Side-chain swaps in a nanobody against a TusA family sulfurtransferase

The target is a sulfurtransferase TusA family protein from Mannheimia.

Target sequence: MKYSLDLTGYSCPLPLLMAKKAMTDLKKGDYLTILLNKQSSLADFELLAQEQSWIVEIIEQAVENRVNFTK

Starting nanobody binder, numbered sequentially along the chain: QVQLVESGGGLVQAGGSLRLSCAASGRTLSNYSMGWYRQAPGKQRELVAAITSIGLPIYGDFVKGRFTISRGNAKNTVYLQMNSLSVEDTAVYYCAATRERSPFIIPIEPEDYDYWGQGTQVTVSS

This is the structural model for those sequences.
């Protein structure tokens, strides 16, 4: 299934912790789009995906950034 | 076992505002995500806004900044405040609900929602 989580209202370290929690609740093959404000570190999300062996896609936009995880 | 009834639709001038309400009955929706989809003639049903049981919202890209979703705790009700309406917002607006897998994540595909209202027409005149 495809899911979304808007974390633009949160600051470090909450976005990373909430993303980890959300992905724990997902099944293999599920897809999660995470919305981040411009202050959140994209590198931390890339590192998280590498550690967990998730597929990750980063999309930078003017107002917000997006991280797409596939479990 | 869950019934959804929309209200608040109607005719409004461009630039105007409407507030949609959706009332759920049949059970308490404490573990449900609720939201709004819309469908214009000849188009696919598209996400307008949705909100988790703990109040975390998402919005479709086209409505961000103009619309606000909120949720009433005591009444199993979700609201959509629609501001700065344009002719392109003309559609049938549907309330939807589904048992959430997690209070942090919202299904974005209409096929993943179990319960639907009958829809309320919103018409924006120029």
């Amino acid at each position: 299934m495809k899911y979304s989580l808007d974390l633009t209202g949160y600051s470090c370290p909450l976005p990373l912790l909430m993303a980890k929690k959300a992905m724990t609740d997902l099944k293999k093959g599920d897809y999660l789009t995470i919305l981040l404000n411009k202050q959140s570190s994209l590198a931390d999300f890339e590192l998280l995906a590498q550690e967990q062996s998730w597929i990750v896609e980063i999309i930078e936009q003017a107002v917000e950034n997006r991280v797409n995880f596939t479990k | 076992q869950v019934q959804l009834v929309e209200s608040g639709g109607g005719l409004v001038q461009a630039g105007g505002s409407l507030r949609l309400s959706c009332a759920a009955s049949g059970r308490t929706l404490s573990n449900y995500s609720m939201g709004w989809y819309r469908q214009a003639p000849g188009k696919q049903r598209e996400l307008v806004a949705a909100i988790t049981s703990i109040g975390l919202p998402i919005y479709g890209d086209f409505v961000k900044g103009r619309f606000t979703i909120s949720r009433g705790n005591a009444k199993n009700t979700v609201y959509l405040q629609m501001n700065s309406l344009s002719v392109e917002d003309t559609a049938v607006y549907y309330c939807a609900a589904t048992r959430e897998r997690s209070p942090f994540i919202i299904p974005i595909e209409p096929e993943d929602y179990d319960y639907w209202g009958q829809g309320t027409q919103v018409t924006v005149s120029s």

All structures and binding outcomes here are computed predictions, not laboratory measurements.

Does the CDR3 swap F104M hurt the nanobody's binding?

Prediction: No, it helps, and this mutant becomes the working design. Like the phenylalanine before it, the methionine rests against M18 and K21 on a target helix. The partners are the same, so the contacts do not explain the gain, though a flexible chain may settle there more easily.

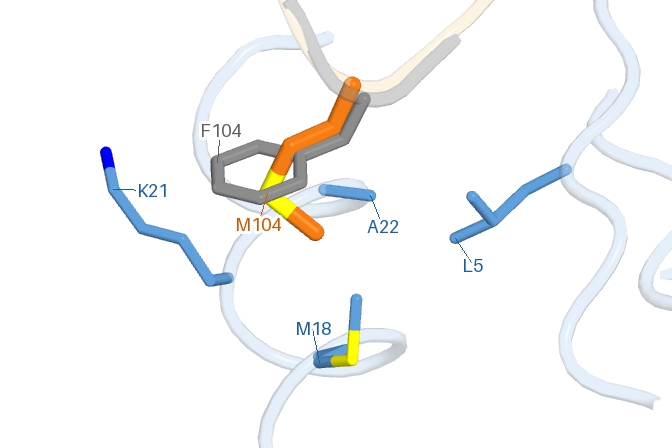
F104M beside target L5, M18, K21 and A22, with the old side chain gray, the new one orange and the target's residues blue. Each close-up shows one of several predicted models, with close polar atoms joined by dashes; the discussion ignores those that don't recur across predictions.

What is the expected outcome of S102E relative to the working design?

Prediction: Binding is likely impaired, and serine stays. This CDR3 serine forms a hydrogen bond with D25 on the target helix. Glutamate loses the bond and puts a longer, negatively charged side chain beside that aspartate. Repulsion and crowding may both contribute.

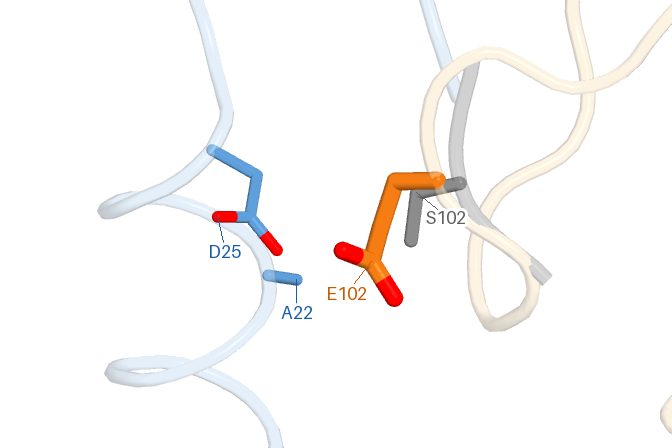
S102E with target A22 and D25.

What happens to affinity when I108V is introduced into CDR3?

Prediction: Affinity holds steady, and isoleucine is retained. Either residue makes a backbone-to-backbone hydrogen bond with K2 on a target strand and lies against target K2 and S4; valine also touches target Y3. Both are beta-branched and suit an extended backbone, which may make them interchangeable here.

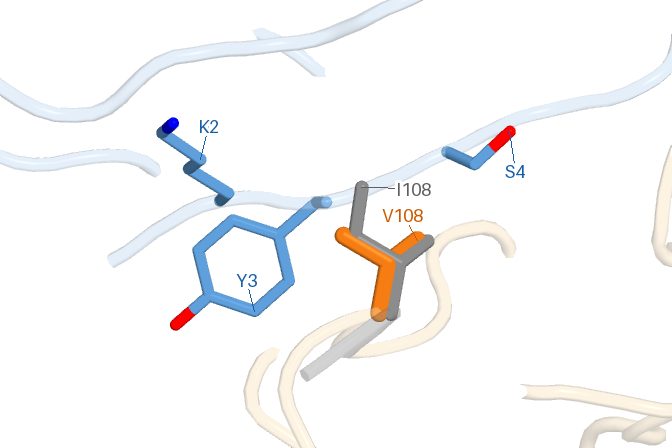
I108V along target K2, Y3 and S4.

Is the mutant with S33N, P103G and I105A predicted to strengthen or weaken binding?

Prediction: It should strengthen binding, and all three swaps enter the working design. Binder position 33, in CDR1, has no lasting target contact either way. In CDR3, G103 grazes target D25 where proline had no steady partner. Binder I105 reached target Y3, A22, L26 and L32, whereas alanine keeps only Y3. Meanwhile, binder I58 and M104 both gain contact with target L5. A slimmer, more flexible loop may seat better, but no single swap can take the credit.

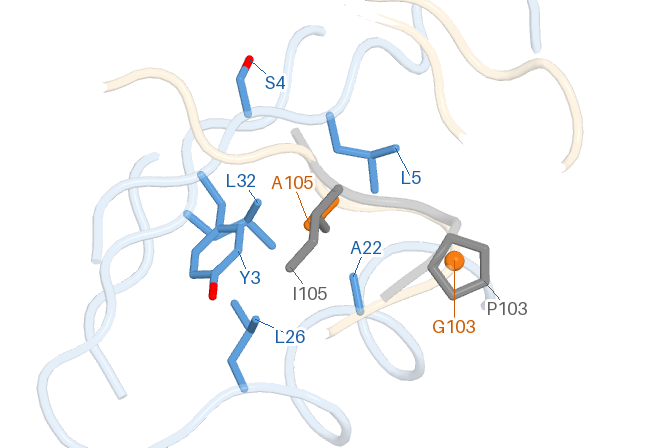
I105A and P103G with target Y3, L5, A22, L26 and L32.

How would binding shift if the binder took on I58A, I106V and P107N?

Prediction: It would likely weaken, so none is kept. In CDR2, I58 leaned on target S4 and L5, while alanine scarcely reaches S4. Binder V106 preserves the backbone hydrogen bond to target S4. Binder N107 still meets target Y3 but gives up proline's contact with target M1. Thinner nonpolar packing along the strand is a plausible cause.

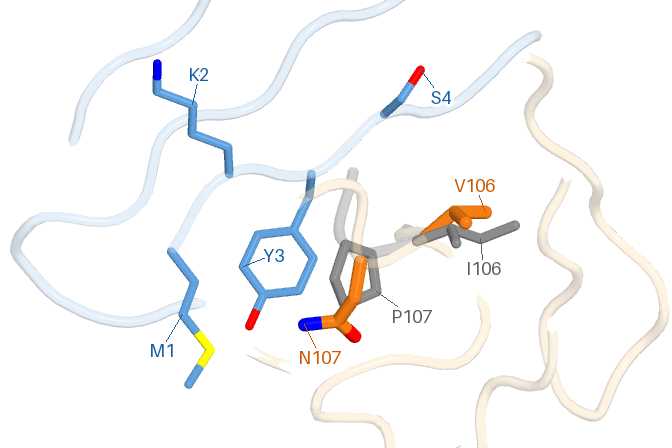
P107N and I106V along target M1, K2, Y3 and S4.

If R101Q were adopted, would it be worth keeping for binding?

Prediction: Yes, binding improves, and Q101 joins the working design. The CDR3 arginine formed a salt bridge with target D30 but also pressed against the positively charged target K27. Glutamine instead lies on target Y3 and hydrogen-bonds to the backbone of target D25. Binder M104 gains target A22, and binder A105 gains target L26. This fit apparently outweighs losing both the salt bridge and the bond from binder S102 to target D25.

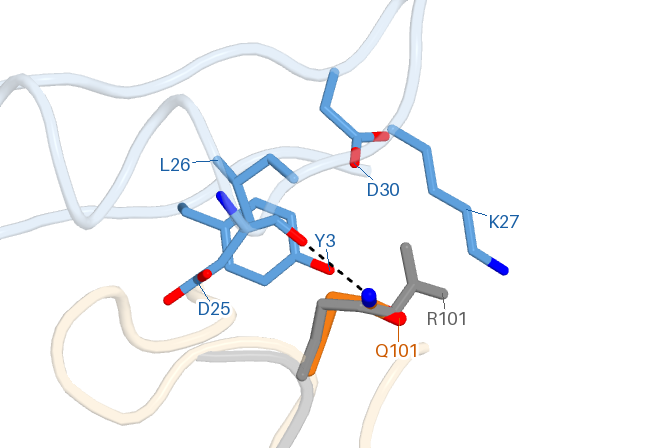
R101Q among target Y3, D25, L26, K27 and D30.

Do S102T, G103Y and D112S together hurt binding?

Prediction: Yes, they hurt it, and the mutant is set aside. Binder T102 presses on target Y3, D25 and L26, where serine made only glancing contacts. Binder Y103 adds contact with target K21 and a backbone hydrogen bond to target D25. However, binder Q101 loses both its partners, binder M104 leaves target K21, and S112 largely gives up the aspartate's contact with target M1. The larger residues may displace their neighbors from more useful positions.

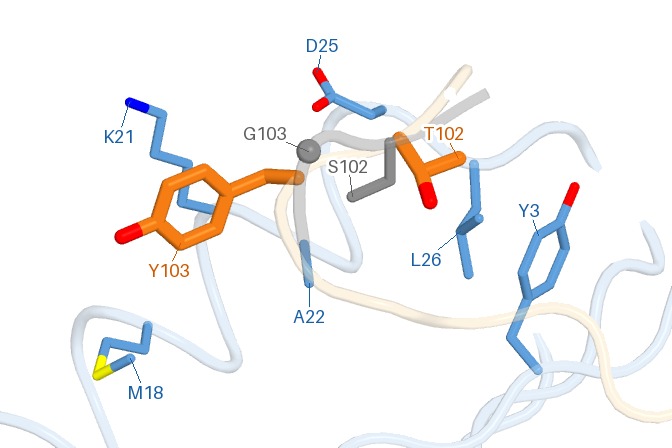
S102T and G103Y with target Y3, K21, D25 and L26.

How is Q101G expected to compare with the working design?

Prediction: Binding is likely much impaired, so glutamine stays. Glycine hardly reaches target Y3 and makes no hydrogen bond to the target D25 backbone. Binder A105 also loses target L26. A side chain at 101 seems to brace this part of the loop against the target.

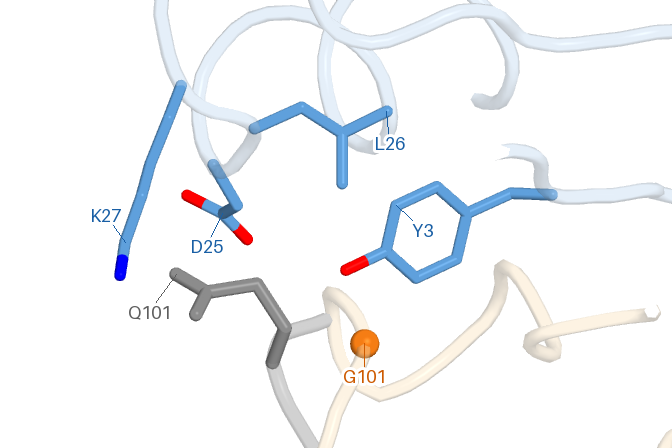
Q101G with target Y3, D25, L26 and K27.

What happens to affinity when N33S, A105I and E109D are introduced?

Prediction: Affinity falls sharply, and the working design stands. Binder position 33 still has no steady partner, and either acid at 109 only brushes target K2. Isoleucine at 105 adds target L32 to alanine's partners, Y3 and L26, yet binder Q101 loses its hold on target Y3 and D25. Bulk at 105 may unseat Q101, although the other swaps could contribute.

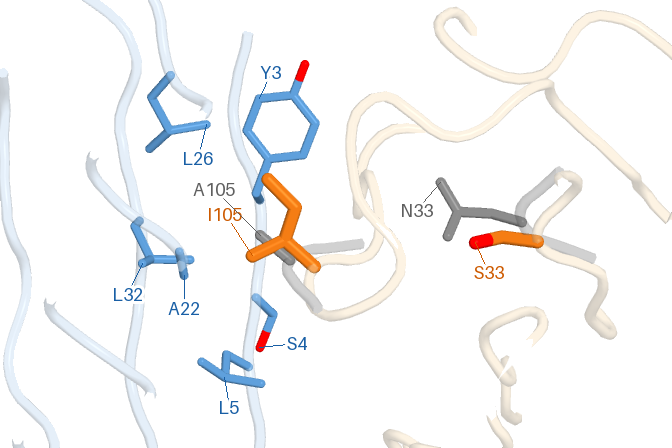
A105I and N33S, with target Y3, A22, L26 and L32.

Would Q101R, M104F and A105I together strengthen or weaken binding?

Prediction: They should weaken it greatly, and none is carried forward. All three restore starting residues. Arginine keeps the bond to the target D25 backbone but trades target Y3 for the like-charged K27. Phenylalanine holds target M18 and K21 without methionine's contacts to L5 and A22. Isoleucine adds target L5 and L32, which apparently cannot make up for the changes around it.

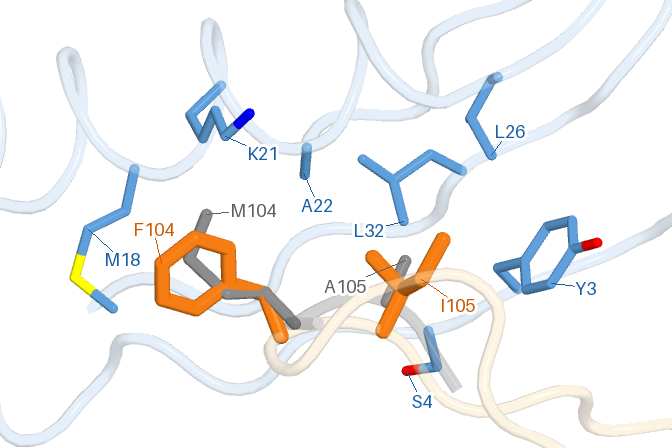
M104F and A105I with target Y3, M18, K21, A22, L26 and L32.

How would binding shift if the binder took on M104Y?

Prediction: It would probably not shift, and methionine remains. Tyrosine covers the same target patch of L5, M18, K21 and A22, although binder Q101 loses its hydrogen bond to target D25. The site therefore seems able to take an aromatic ring, and covering this largely nonpolar surface may matter more than flexibility.

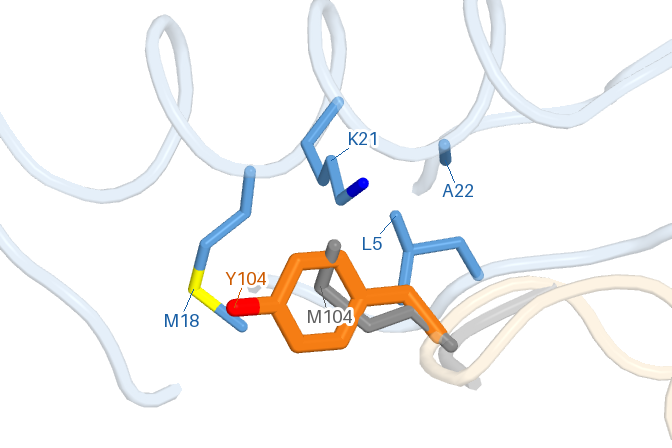
M104Y beside target L5, M18, K21 and A22.

Would Q101R, A105I and E109D be worth keeping as a set?

Prediction: No, binding declines, and the set is dropped. Arginine again leaves target Y3 and sits by the positive K27, while keeping the bond to the D25 backbone. Isoleucine adds target L32, and binder D109, like the glutamate, only skims target K2. Since glutamine has already outperformed arginine in a single swap, Q101R could account for much of this loss.

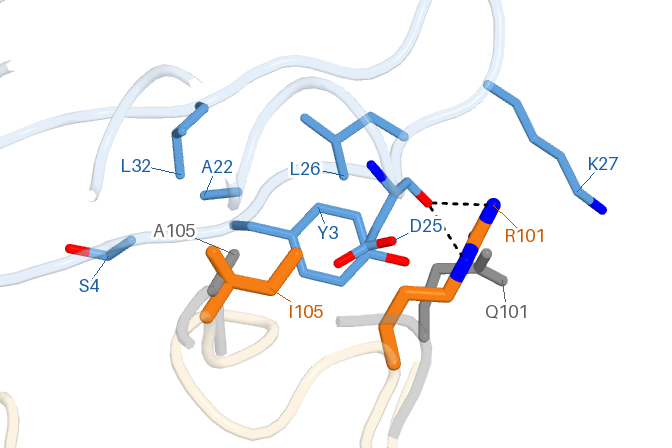
A105I and Q101R with target Y3, D25, L26, K27 and L32.

Does Q101K hurt binding?

Prediction: No, binding is essentially unchanged, and the working design keeps glutamine. Lysine still lies on target Y3, though the bond to the target D25 backbone disappears and binder A105 loses target L26. Positive charge alone thus seems not to explain arginine's showing. Packing against target Y3, shared by glutamine and lysine, fits the results at this position better.

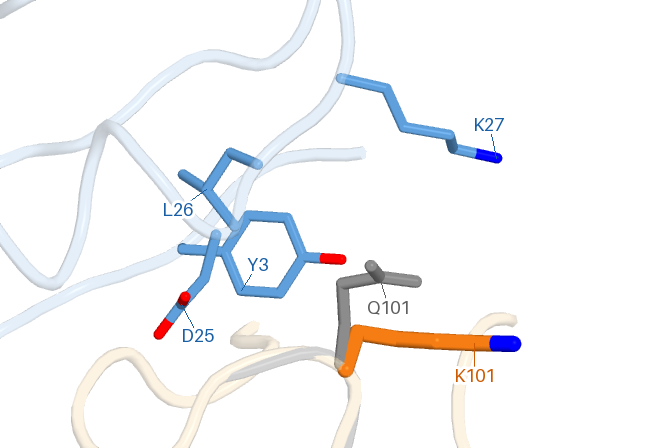
Q101K with target Y3, D25, L26 and K27.

What outcome is expected for S102H relative to the working design?

Prediction: Binding is likely impaired by a wide margin, so serine stays. Where serine touched the target only lightly, histidine presses on target Y3, D25 and L26 and bonds to the D25 backbone. Binder Q101 loses its own contacts with Y3 and that backbone, and binder M104 loses target A22. As in the threonine mutant, a larger residue at 102 appears to compete with its neighbor.

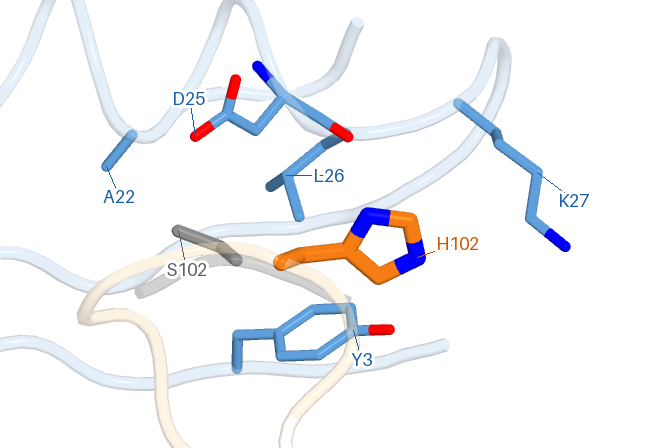
S102H among target Y3, A22, D25, L26 and K27.

What happens to affinity with S102R, P107I and D112N?

Prediction: Affinity falls steeply, and the mutant is discarded. Arginine settles against target D25, isoleucine keeps target Y3 but loses proline's contact with M1, and asparagine stays on target M1. Nearby, binder Q101 loses its hydrogen bond, while binder M104 and A105 lose target A22 and L26, respectively. Crowding at 102 and removal of the proline are both plausible causes.

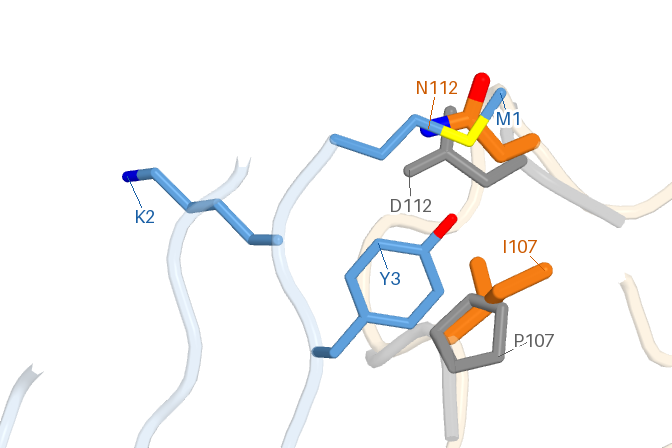
P107I and D112N with target M1, K2 and Y3.

Is the P107W mutant predicted to strengthen or weaken binding?

Prediction: It should weaken binding severely, and proline is retained. Proline fits against target M1 and Y3, between the two binder residues that pair with the target's backbone. The mutant cannot be placed reliably on the target, so its contacts are unknown. Tryptophan may be too large, or the loop may need proline's rigidity.

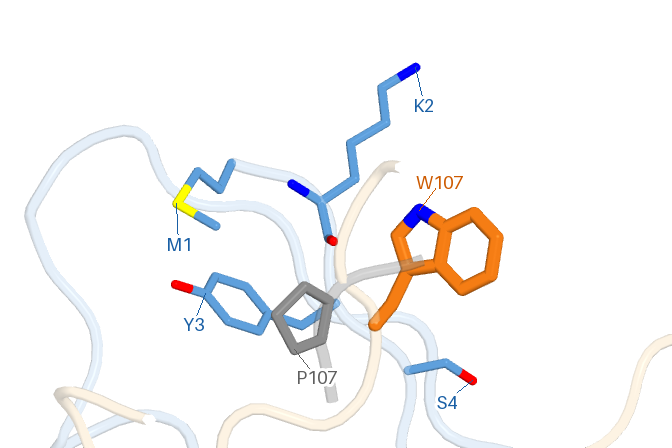
P107W laid onto the working design's pose, with target M1, K2, Y3 and S4.

How would binding shift if the binder took on L56V, G103V and E109K?

Prediction: It would likely weaken a great deal, so none is adopted. In CDR2, V56 sits against target L7, Y10 and M18, where leucine only grazed the last two. Binder position 103 now brushes target M18 instead of D25, and K109 loses glutamate's faint contact with target K2. The whole binder sits differently, so these contacts cannot single out a cause.

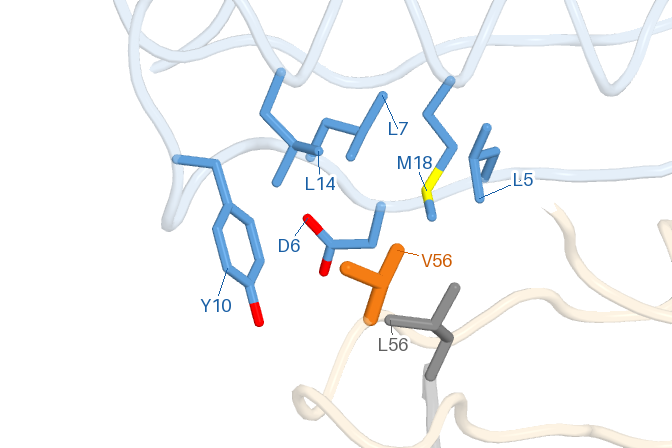
L56V with target L7, Y10, L14 and M18.

If I108V were adopted in the present working design, would it be worth keeping?

Prediction: Not especially; binding barely changes, and isoleucine stays. Valine again preserves the backbone bond to target K2 and the contacts with K2 and S4, while adding target Y3. The swaps made elsewhere in CDR3 seem not to have altered this tolerance.

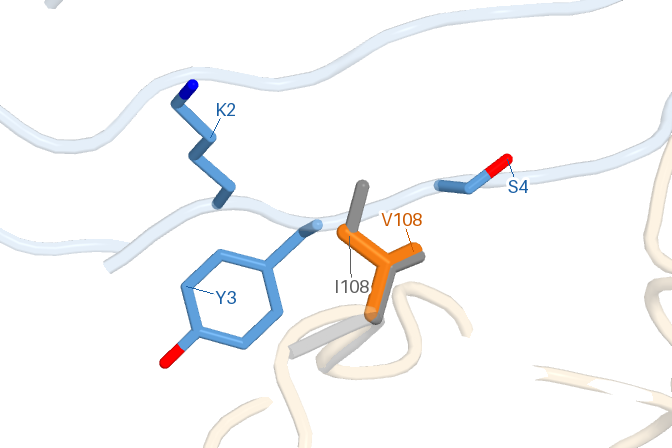
I108V beside target K2, Y3 and S4.

Does A105H hurt binding?

Prediction: Yes, it hurts badly, and alanine remains. Alanine tucks against target Y3 and L26, whereas the histidine mutant yields no dependable bound arrangement to inspect. A bulky, polar ring probably suits this nonpolar niche poorly.

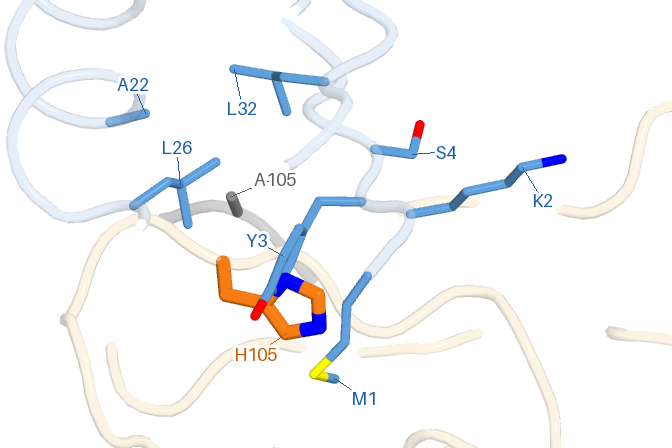
A105H laid onto the working design's pose, with target Y3, A22, L26 and L32.

The best design overall carries S33N, R101Q, P103G, F104M and I105A. It is predicted to bind far better than the starting nanobody, and its interface is modelled with confidence.

Final sequence: QVQLVESGGGLVQAGGSLRLSCAASGRTLSNYNMGWYRQAPGKQRELVAAITSIGLPIYGDFVKGRFTISRGNAKNTVYLQMNSLSVEDTAVYYCAATREQSGMAIPIEPEDYDYWGQGTQVTVSS

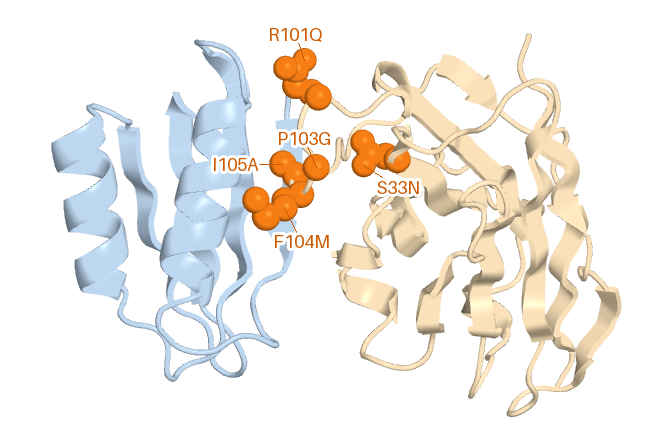
The whole final complex, with the target pale blue, the binder pale orange and side chains that differ from the start as orange spheres.

The predictions favor a CDR3 that pairs with the target's first strand and reaches onto the neighboring helix. Binder I106 and I108 supply backbone hydrogen bonds to target S4 and K2, and valine serves about equally well at 108. Between them, proline is favored at 107, against target M1 and Y3. Around this core, binder I58 meets target S4, binder D112 meets target M1, and framework D61 forms a salt bridge with target R66, though none of these three is tested alone.

Toward the helix, the predictions favor glutamine or lysine at binder position 101, lying on target Y3, and methionine or tyrosine at 104, covering target L5, M18, K21 and A22. Their neighbors do best small: serine at 102, glycine at 103 and alanine at 105, although the evidence for G103, and for alanine over isoleucine, comes only from combined swaps.

The predictions disfavor glycine or arginine at binder position 101, larger or acidic residues at 102, histidine at 105 and tryptophan at 107. On this target, a side chain that gains contacts for itself often costs its neighbors theirs, so each swap is best judged by the fit of the whole loop.